# Side-chain preferences of a nanobody against a Parcubacteria DUF4446 protein

The nanobody covered a mixed surface of strands, loops and a short stretch of helix on its target, a DUF4446 domain-containing protein from the Parcubacteria group. The strands presented aromatic side chains, the helix carried glutamates, and the loops offered a phenylalanine, charged groups and accessible backbone.

Target sequence: MFSRFQGNQSSKEQTPKELIQQVQKLQEDLANTKKELQKFQQEMKKAITKVGVIRFNPFREIGGDQSFSVALLDESNNGVVITSYYGRDVNRIYAKPIQKGSSEYQLANEETEAVKKAMQETVK

Starting nanobody sequence: QVQLQQSGGGLVQAGGSLRLSCAASGRTFSTQAMGWFRQAPGKEREFVGGIILGIDYPTYADSVRGRFTISRDDAKATVYLQMNSLKPEDTAVYYCATNSELSGVDDPDKYGIWGQGTQVTVSS

Computed backbone of the complex, before any changes:
Amino acid sequence: MFSRFQGNQSSKEQTPKELIQQVQKLQEDLANTKKELQKFQQEMKKAITKVGVIRFNPFREIGGDQSFSVALLDESNNGVVITSYYGRDVNRIYAKPIQKGSSEYQLANEETEAVKKAMQETVK
Amino acid sequence: QVQLQQSGGGLVQAGGSLRLSCAASGRTFSTQAMGWFRQAPGKEREFVGGIILGIDYPTYADSVRGRFTISRDDAKATVYLQMNSLKPEDTAVYYCATNSELSGVDDPDKYGIWGQGTQVTVSS
């Protein structure tokens, strides 16, 4: 670092050698910081960072919006949509995989809307 | 563009049975639900039963539970309504309809495409 710079900020001038060493240290720290940032950026690409929720009623006579579709997506819009269907005679929970905002399975309107909400959700 | 072609129906004595068919045609098959509705003279259209195709589990109005059964033949893109133990109050024009939503299975306003209707008459 600065030479005995512990008394440091009141030291007048640094030698050319001391300045070169400081620059080399900063270059090394910057290179390491860039590596860590790149690692975090790669890891964050697969994290679930986008969520969309749609609630609905399968039947008019059963209120409360107890059914829902939830989309959970990463930065590339890969993930899953999960639907909890609370019907009259049957209750089901199921999931459909999402790849780049779409699915190999046919999506209901509520499932599509949950995915759209997740893709539109950013920092707010 | 889905079109629905209904068949079956007619006149039957009380206690008898009929099977209605609803065949979907067209290049796009984006149906999430198939519903059966009926309308008696001077009355409002009422929900009879329906099926969420992805769940493959039918549900029924209380007035027909245990007497009516919904089934499907995916190879023919056809949904059936088997009506057993028919009563004079079952007399109505029966309609099948399709819906792209999971919500409002019993709500006729949620259905966008309707069959032409078929008369069922149950004599005393």

Residues are numbered sequentially along each chain, without an antibody scheme. Of the binder's complementarity-determining regions (CDRs), CDR1 lay against target Gln106 and Ala108, and CDR2 against target Phe59 and the region from Tyr85 to Tyr94. CDR3 spanned target Phe56 to Arg60 and Ala108 to Glu111.

All structures and binding effects were computed, not measured, and may be mistaken. Each design was made from, and compared with, the best design so far, called the reference.

## 1. Glu101Ala

The CDR3 swap Glu101Ala gave a predicted gain over the starting nanobody and became the reference. The glutamate had rested against target Asn109 with its negative charge near target Glu110. Alanine kept the Asn109 contact without the charge, so relief of repulsion was the likely benefit. Elsewhere, binder Tyr57 reached target Tyr85, while binder Phe47 left target Phe59 and binder Thr59 lost its hydrogen bond to target Asp89.

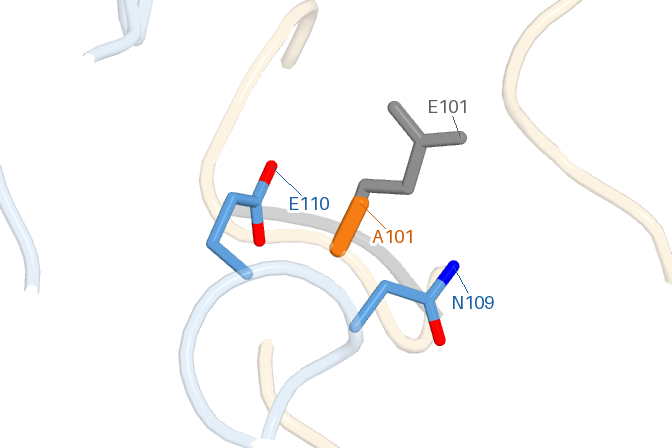
Glu101Ala beside target Asn109 and Glu110, with the old side chain in gray, the new one in orange and target residues in blue. Throughout, dashed lines are the polar contacts of just the one model drawn; the description keeps to bonds found in a majority of the models.

## 2. Gly104Ala + Asp106Ser

Gly104Ala + Asp106Ser, both in CDR3, scored below the reference. Alanine preserved the glycine's backbone hydrogen bonds with target Asn57 and Pro58. Binder Asp106 had lain against target Phe59 and held target Arg60 through hydrogen bonds and a salt bridge, whereas serine only grazed that arginine. Losing this polar network was a plausible cause, although a cost from the alanine could not be excluded.

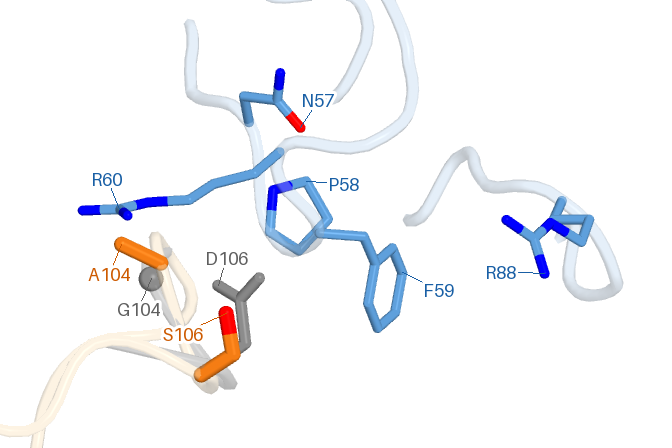
Gly104Ala + Asp106Ser with target Asn57, Pro58, Phe59, Arg60 and Arg88.

## 3. Tyr57Arg

Tyr57Arg in CDR2 scored level with the reference and was not kept. The tyrosine had contacted target Tyr85, Asp89 and Val90 and hydrogen-bonded to the Asp89 backbone. Arginine merely brushed Asp89 and Val90, forming no salt bridge despite its charge. New contacts elsewhere, including a salt bridge from binder Asp56 to target Arg92, may have compensated.

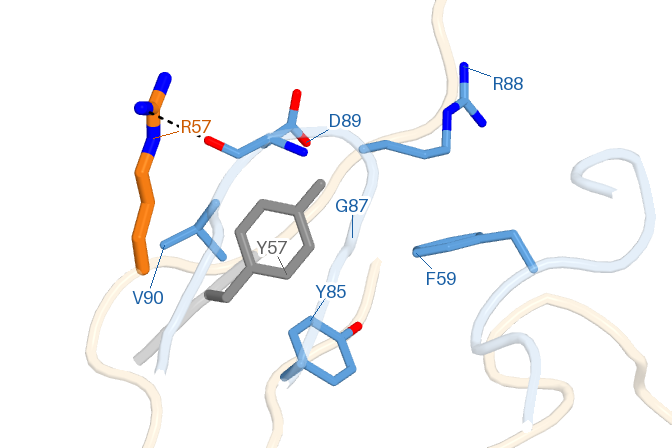
Tyr57Arg with target Phe59, Tyr85 and the loop from Gly87 to Val90.

## 4. Ile52Gln

The CDR2 swap Ile52Gln was expected to enhance affinity and was carried forward. Both side chains lay against target Tyr85. The backbone of binder Thr31 gained a hydrogen bond to target Gln106, while binder Ser100 lost one to target Asn109. A flexible, neutral amide may suit the partly polar tyrosine better than a branched hydrocarbon does, but the contacts did not clearly explain the gain.

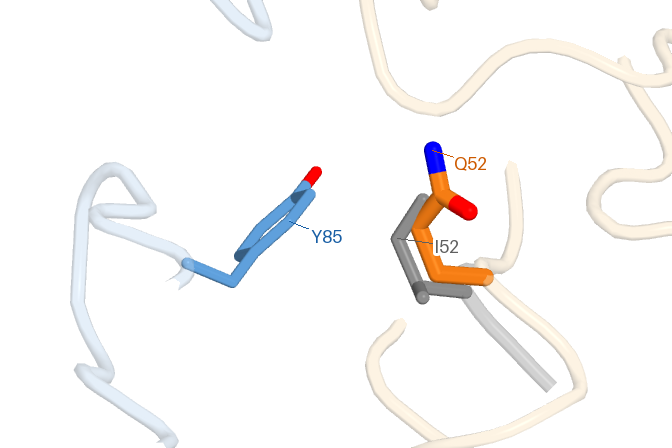
Ile52Gln beside target Tyr85.

## 5. Asp107Tyr

Asp107Tyr in CDR3 brought a predicted loss and was discarded. The aspartate had formed a salt bridge with target Arg60. Tyrosine still leaned on the arginine but could not pair with it as an anion, which suggested that charge mattered more here than contact alone.

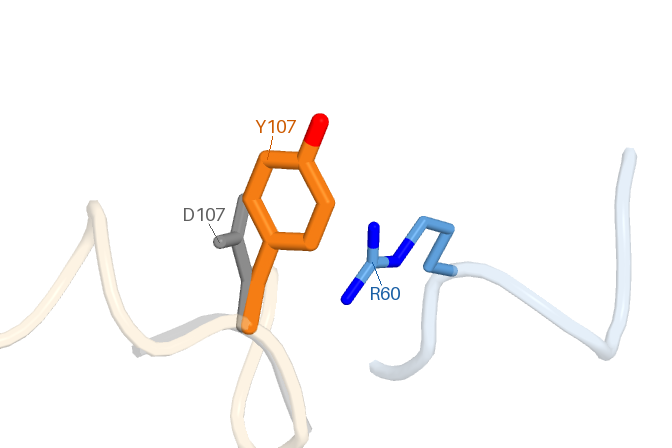
Asp107Tyr beside target Arg60.

## 6. Gln52Lys

With Gln52Lys in CDR2, the design scored far below the reference. Lysine retained the contact with target Tyr85, but binder Ile55 lost its own. Binder Tyr57 exchanged target Gly87 for Asp89, and binder Thr31 lost its hydrogen bond to target Gln106. Since uncharged isoleucine and glutamine had both fared better, the cost may have come from partly burying a positive charge without an acidic partner.

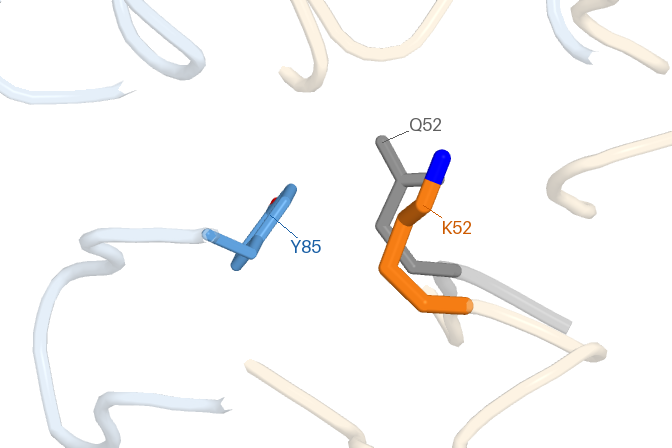
Gln52Lys beside target Tyr85.

## 7. Ile55Trp + Leu102Val

Ile55Trp + Leu102Val, in CDR2 and CDR3 respectively, produced a large predicted loss. Tryptophan met the same target residues as isoleucine: Tyr85, Arg92 and Tyr94. Valine kept leucine's contacts with target Phe56, Tyr85 and Ala108, but lay against Glu110 in place of Glu111.

Binder Gln52 and Tyr57 both came away from target Tyr85, although contacts formed elsewhere with target Phe59 and Asp89. The bulky indole may have displaced its neighbours, or the shorter valine may have filled its site poorly. Neither swap was tested alone, and neither was kept.

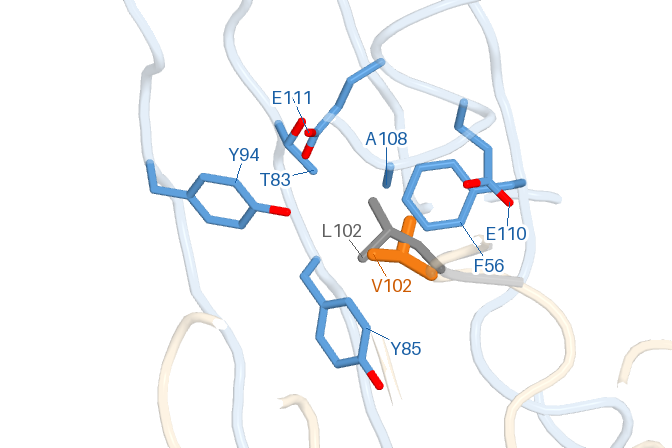
Leu102Val among target Phe56, Thr83, Tyr85, Tyr94, Ala108, Glu110 and Glu111.

## 8. Leu102Tyr + Asp107Phe

The CDR3 pair Leu102Tyr + Asp107Phe was expected to reduce affinity sharply. The variant could not be placed reliably on the target, so its contacts were unknown. Phenylalanine removed the charge that had paired with target Arg60, and tyrosine may have been too large for leucine's site among target Phe56, Tyr85, Ala108 and Glu111. The share of each swap remained unresolved.

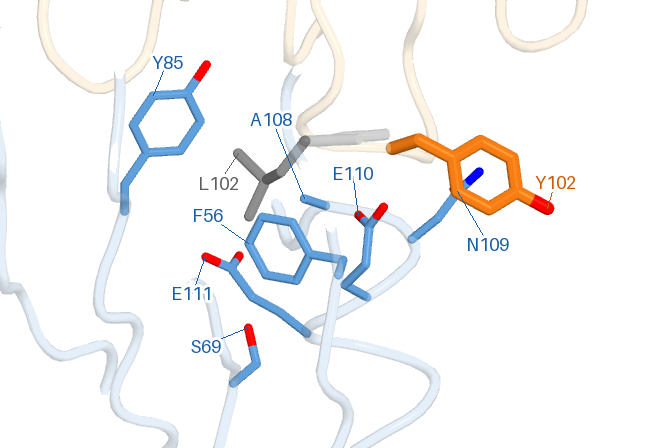
Leu102Tyr laid onto the earlier design's pose, near target Phe56, Ser69, Tyr85 and Ala108 to Glu111.

## 9. Thr59Val

Thr59Val in CDR2 left predicted affinity essentially unchanged, and the reference stood. Threonine and valine have similar shapes, and both rested on target Phe59. The hydroxyl therefore appeared dispensable in this background.

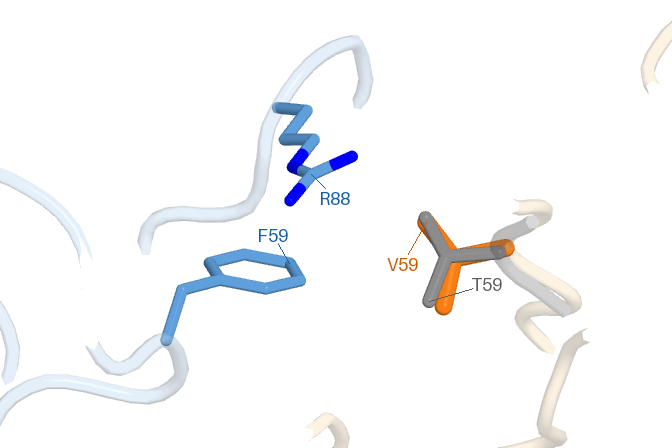
Thr59Val with target Phe59 and Arg88.

## 10. Thr31Val

The CDR1 swap Thr31Val scored on a par with the reference and was not adopted. Both residues hydrogen-bonded to target Gln106 through their backbone, which probably explained why the side chain mattered little. Binder Tyr57 lost contact with target Gly87 at no evident cost.

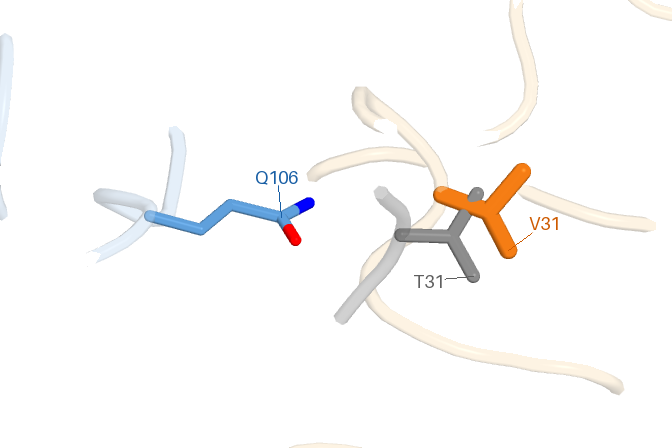
Thr31Val beside target Gln106.

## 11. Ile55Asn

Ile55Asn in CDR2 was expected to reduce affinity and was set aside. Isoleucine had spanned target Tyr85, Arg92 and Tyr94, but asparagine reached only the arginine. Binder Tyr57 also lost its contacts with target Tyr85, Gly87 and Arg88, and gains at target Phe59, Asp89 and Asn109 did not make up the difference. A short polar side chain probably covered the tyrosine rings less well than an aliphatic one.

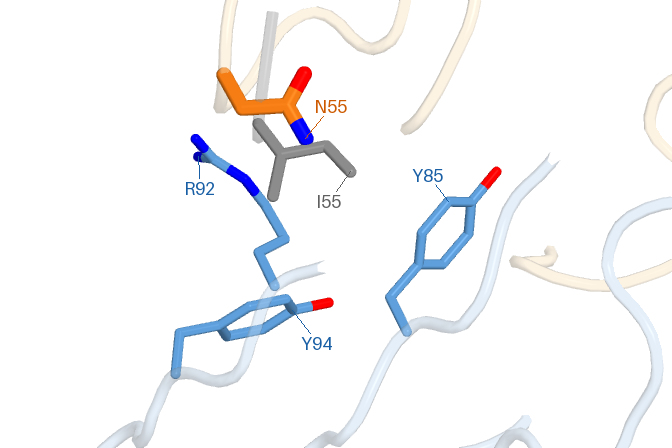
Ile55Asn with target Tyr85, Arg92 and Tyr94.

## 12. Pro108Asp

Pro108Asp in CDR3 gave neither a predicted gain nor a loss and was not retained. Proline had only skimmed target Arg60, and aspartate found no lasting partner. Binder Tyr57 also lost contacts with target Gly87 and Arg88. Simply adding an acid near the arginine was not enough to create a salt bridge.

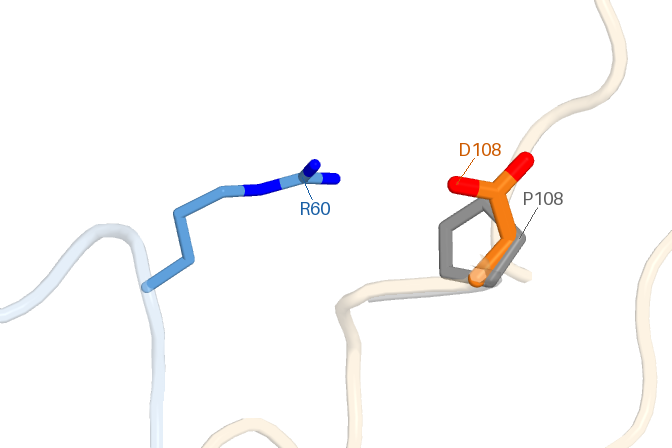
Pro108Asp near target Arg60.

## 13. Ser103Ala

Ser103Ala in CDR3 scored about the same as the reference, which stayed in place. Alanine gave up the side-chain hydrogen bond to target Glu110 but kept the backbone one, along with the contact with target Phe56. The hydroxyl seemed to contribute little, although a new hydrogen bond from binder Tyr57 to target Asp89 may have masked a cost.

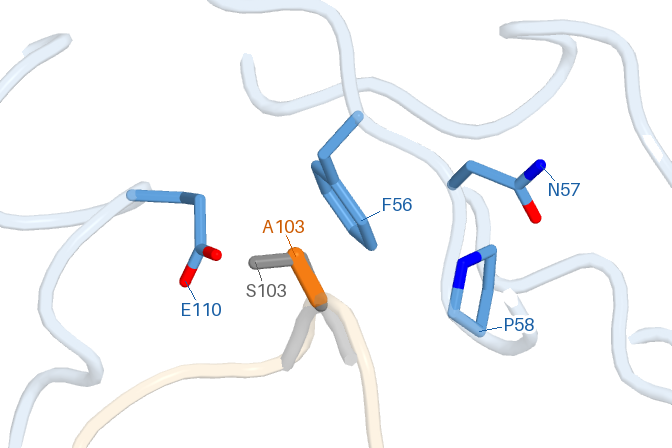
Ser103Ala with target Phe56, Asn57, Pro58 and Glu110.

## 14. Ser103Leu

Ser103Leu, at the same position, caused a large predicted loss. Leucine kept the backbone hydrogen bond to target Glu110 and the contact with target Phe56, and both it and binder Leu102 now pressed against Glu110. The missing hydroxyl was an unlikely cause, because alanine had been tolerated. More probably, the larger hydrocarbon crowded the site or screened the glutamate's charge from water.

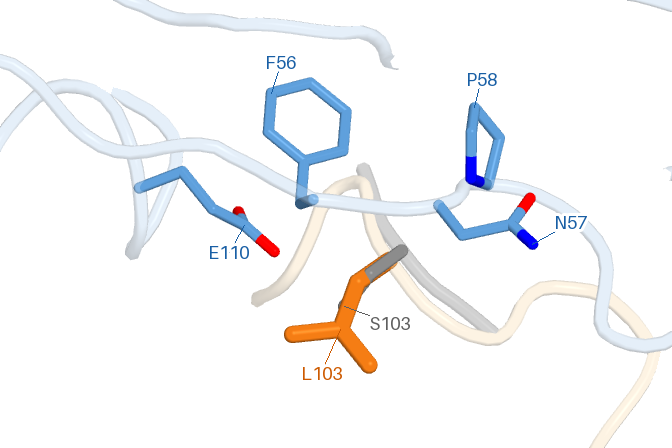
Ser103Leu with target Phe56, Asn57, Pro58 and Glu110.

## 15. Ser30His + Ile55Met

Ser30His + Ile55Met, in CDR1 and CDR2, was predicted to be neutral and was not carried forward. Histidine, like serine, made only glancing contact with target Gln106. Methionine covered target Tyr85, Arg92 and Tyr94 as isoleucine had, consistent with a site that accepts flexible nonpolar chains. Among other shifts, binder Gln52 gained a hydrogen bond to target Tyr85, while binder Tyr57 left that ring.

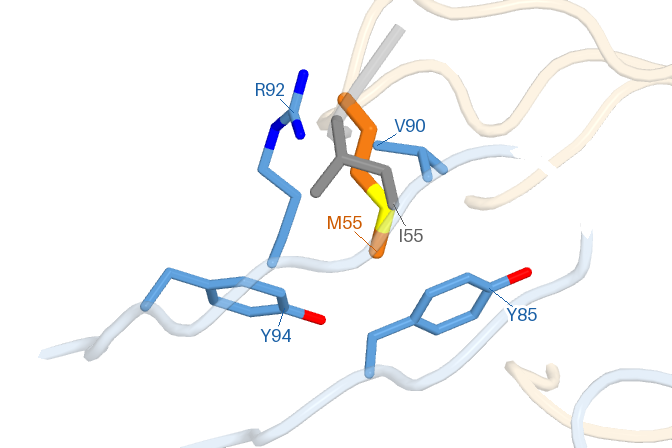
Ile55Met with target Tyr85, Val90, Arg92 and Tyr94.

## 16. Ser30His + Ile55Leu

Ser30His + Ile55Leu scored alongside the reference and did not replace it. Histidine now lay against target Gln106 and made a backbone hydrogen bond to it. Leucine retained isoleucine's partners and added a backbone hydrogen bond to target Arg92. The extra bonds brought no net predicted benefit, perhaps because such groups must give up bonds to water in exchange.

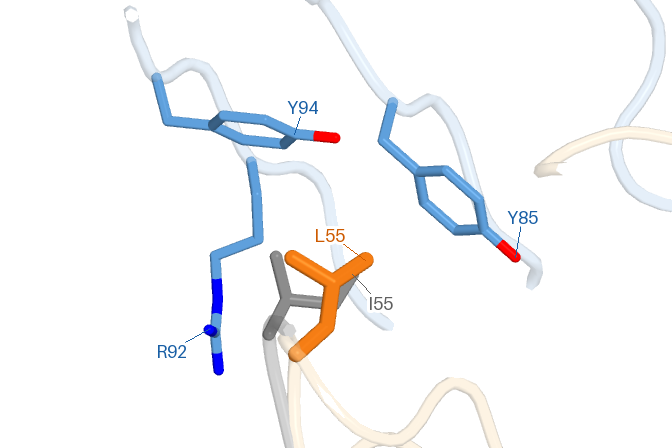
Ile55Leu with target Tyr85, Arg92 and Tyr94.

## 17. Thr31Asn

Thr31Asn in CDR1 made no appreciable difference to predicted affinity, so threonine remained. Where threonine had bonded to target Gln106 through its own backbone, asparagine lay against that residue and used its side chain to bond to the target backbone. Binder Gln32 meanwhile lost contact with target Ala108, and these changes may have cancelled.

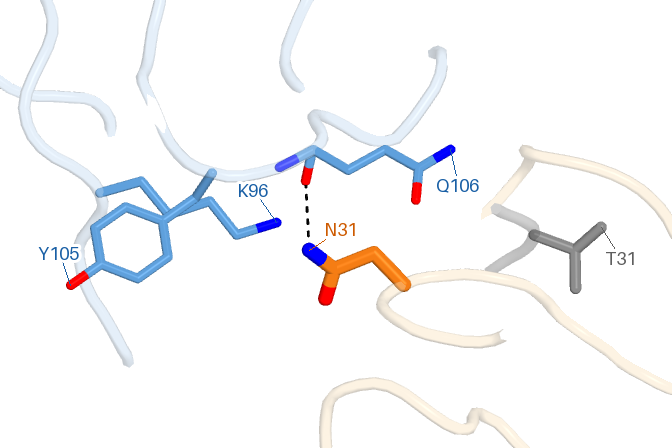
Thr31Asn, with the old binder laid onto the new pose, near target Lys96, Tyr105 and Gln106.

## 18. Ser30Asn + Val105Ile

Ser30Asn + Val105Ile, in CDR1 and CDR3, scored above the reference and replaced it. Serine had hardly reached target Gln106, whereas asparagine settled against it and hydrogen-bonded to the backbone of target Leu107. Binder Thr31 lost its bond to target Gln106.

Isoleucine preserved valine's backbone hydrogen bond with target Pro58 and its contact with target Phe59, offering that ring a slightly larger nonpolar group. Either swap, or both, could have supplied the gain.

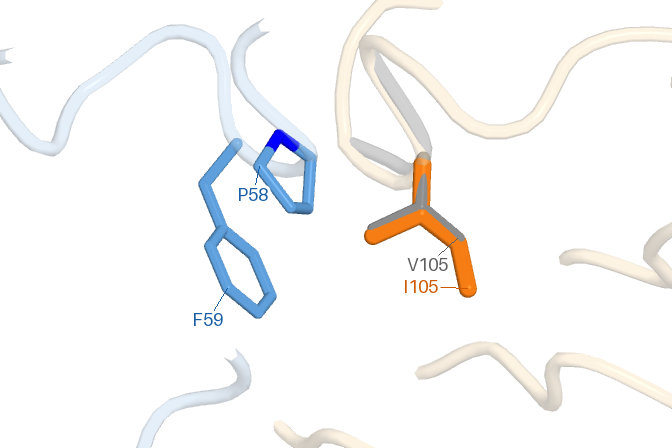
Val105Ile with target Pro58 and Phe59.

## The resulting design and the target's preferences

The best design overall carried Ser30Asn + Ile52Gln + Glu101Ala + Val105Ile. It scored far above the starting nanobody, and its interface was predicted with confidence.

Final sequence: QVQLQQSGGGLVQAGGSLRLSCAASGRTFNTQAMGWFRQAPGKEREFVGGIQLGIDYPTYADSVRGRFTISRDDAKATVYLQMNSLKPEDTAVYYCATNSALSGIDDPDKYGIWGQGTQVTVSS

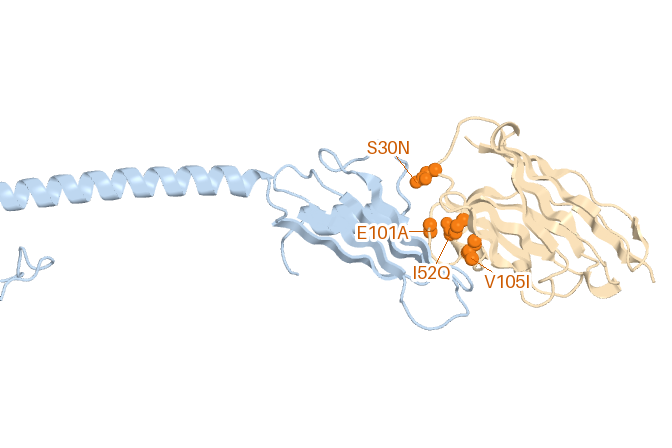
The final complex, with the target in pale blue, the binder in pale orange and side chains that differ from the start as orange spheres.

In this model, CDR3 carried much of the interface, its backbone bonding to target Asn57, Pro58, Arg60, Asn109 and Glu110. The predictions favored alanine over glutamate at binder position 101, near target Glu110, and a small residue, serine or alanine, at 103. They also favored keeping binder Asp107 opposite target Arg60. Support for retaining binder Leu102, Gly104 and Asp106 was less direct, since these changed only in pairs. Likewise, binder Ile105 on target Phe59 and binder Asn30 beside target Gln106 were favored only as a combination.

In CDR2, the predictions favored neutral glutamine at position 52, against target Tyr85, and a medium-sized nonpolar residue at 55, across target Tyr85, Arg92 and Tyr94. Isoleucine served there, as did leucine or methionine alongside Ser30His. Binder positions 31, 57, 59 and 108 tolerated the swaps tried. The framework salt bridges from binder Asp62 and Arg65 to target Arg88 and Asp89 went untested.

The predictions argued against lysine at binder position 52, a short polar residue at 55, bulk at 103 and removal of the acids facing target Arg60. Paired swaps that introduced large aromatic residues while replacing binder Leu102 were also strongly disfavored.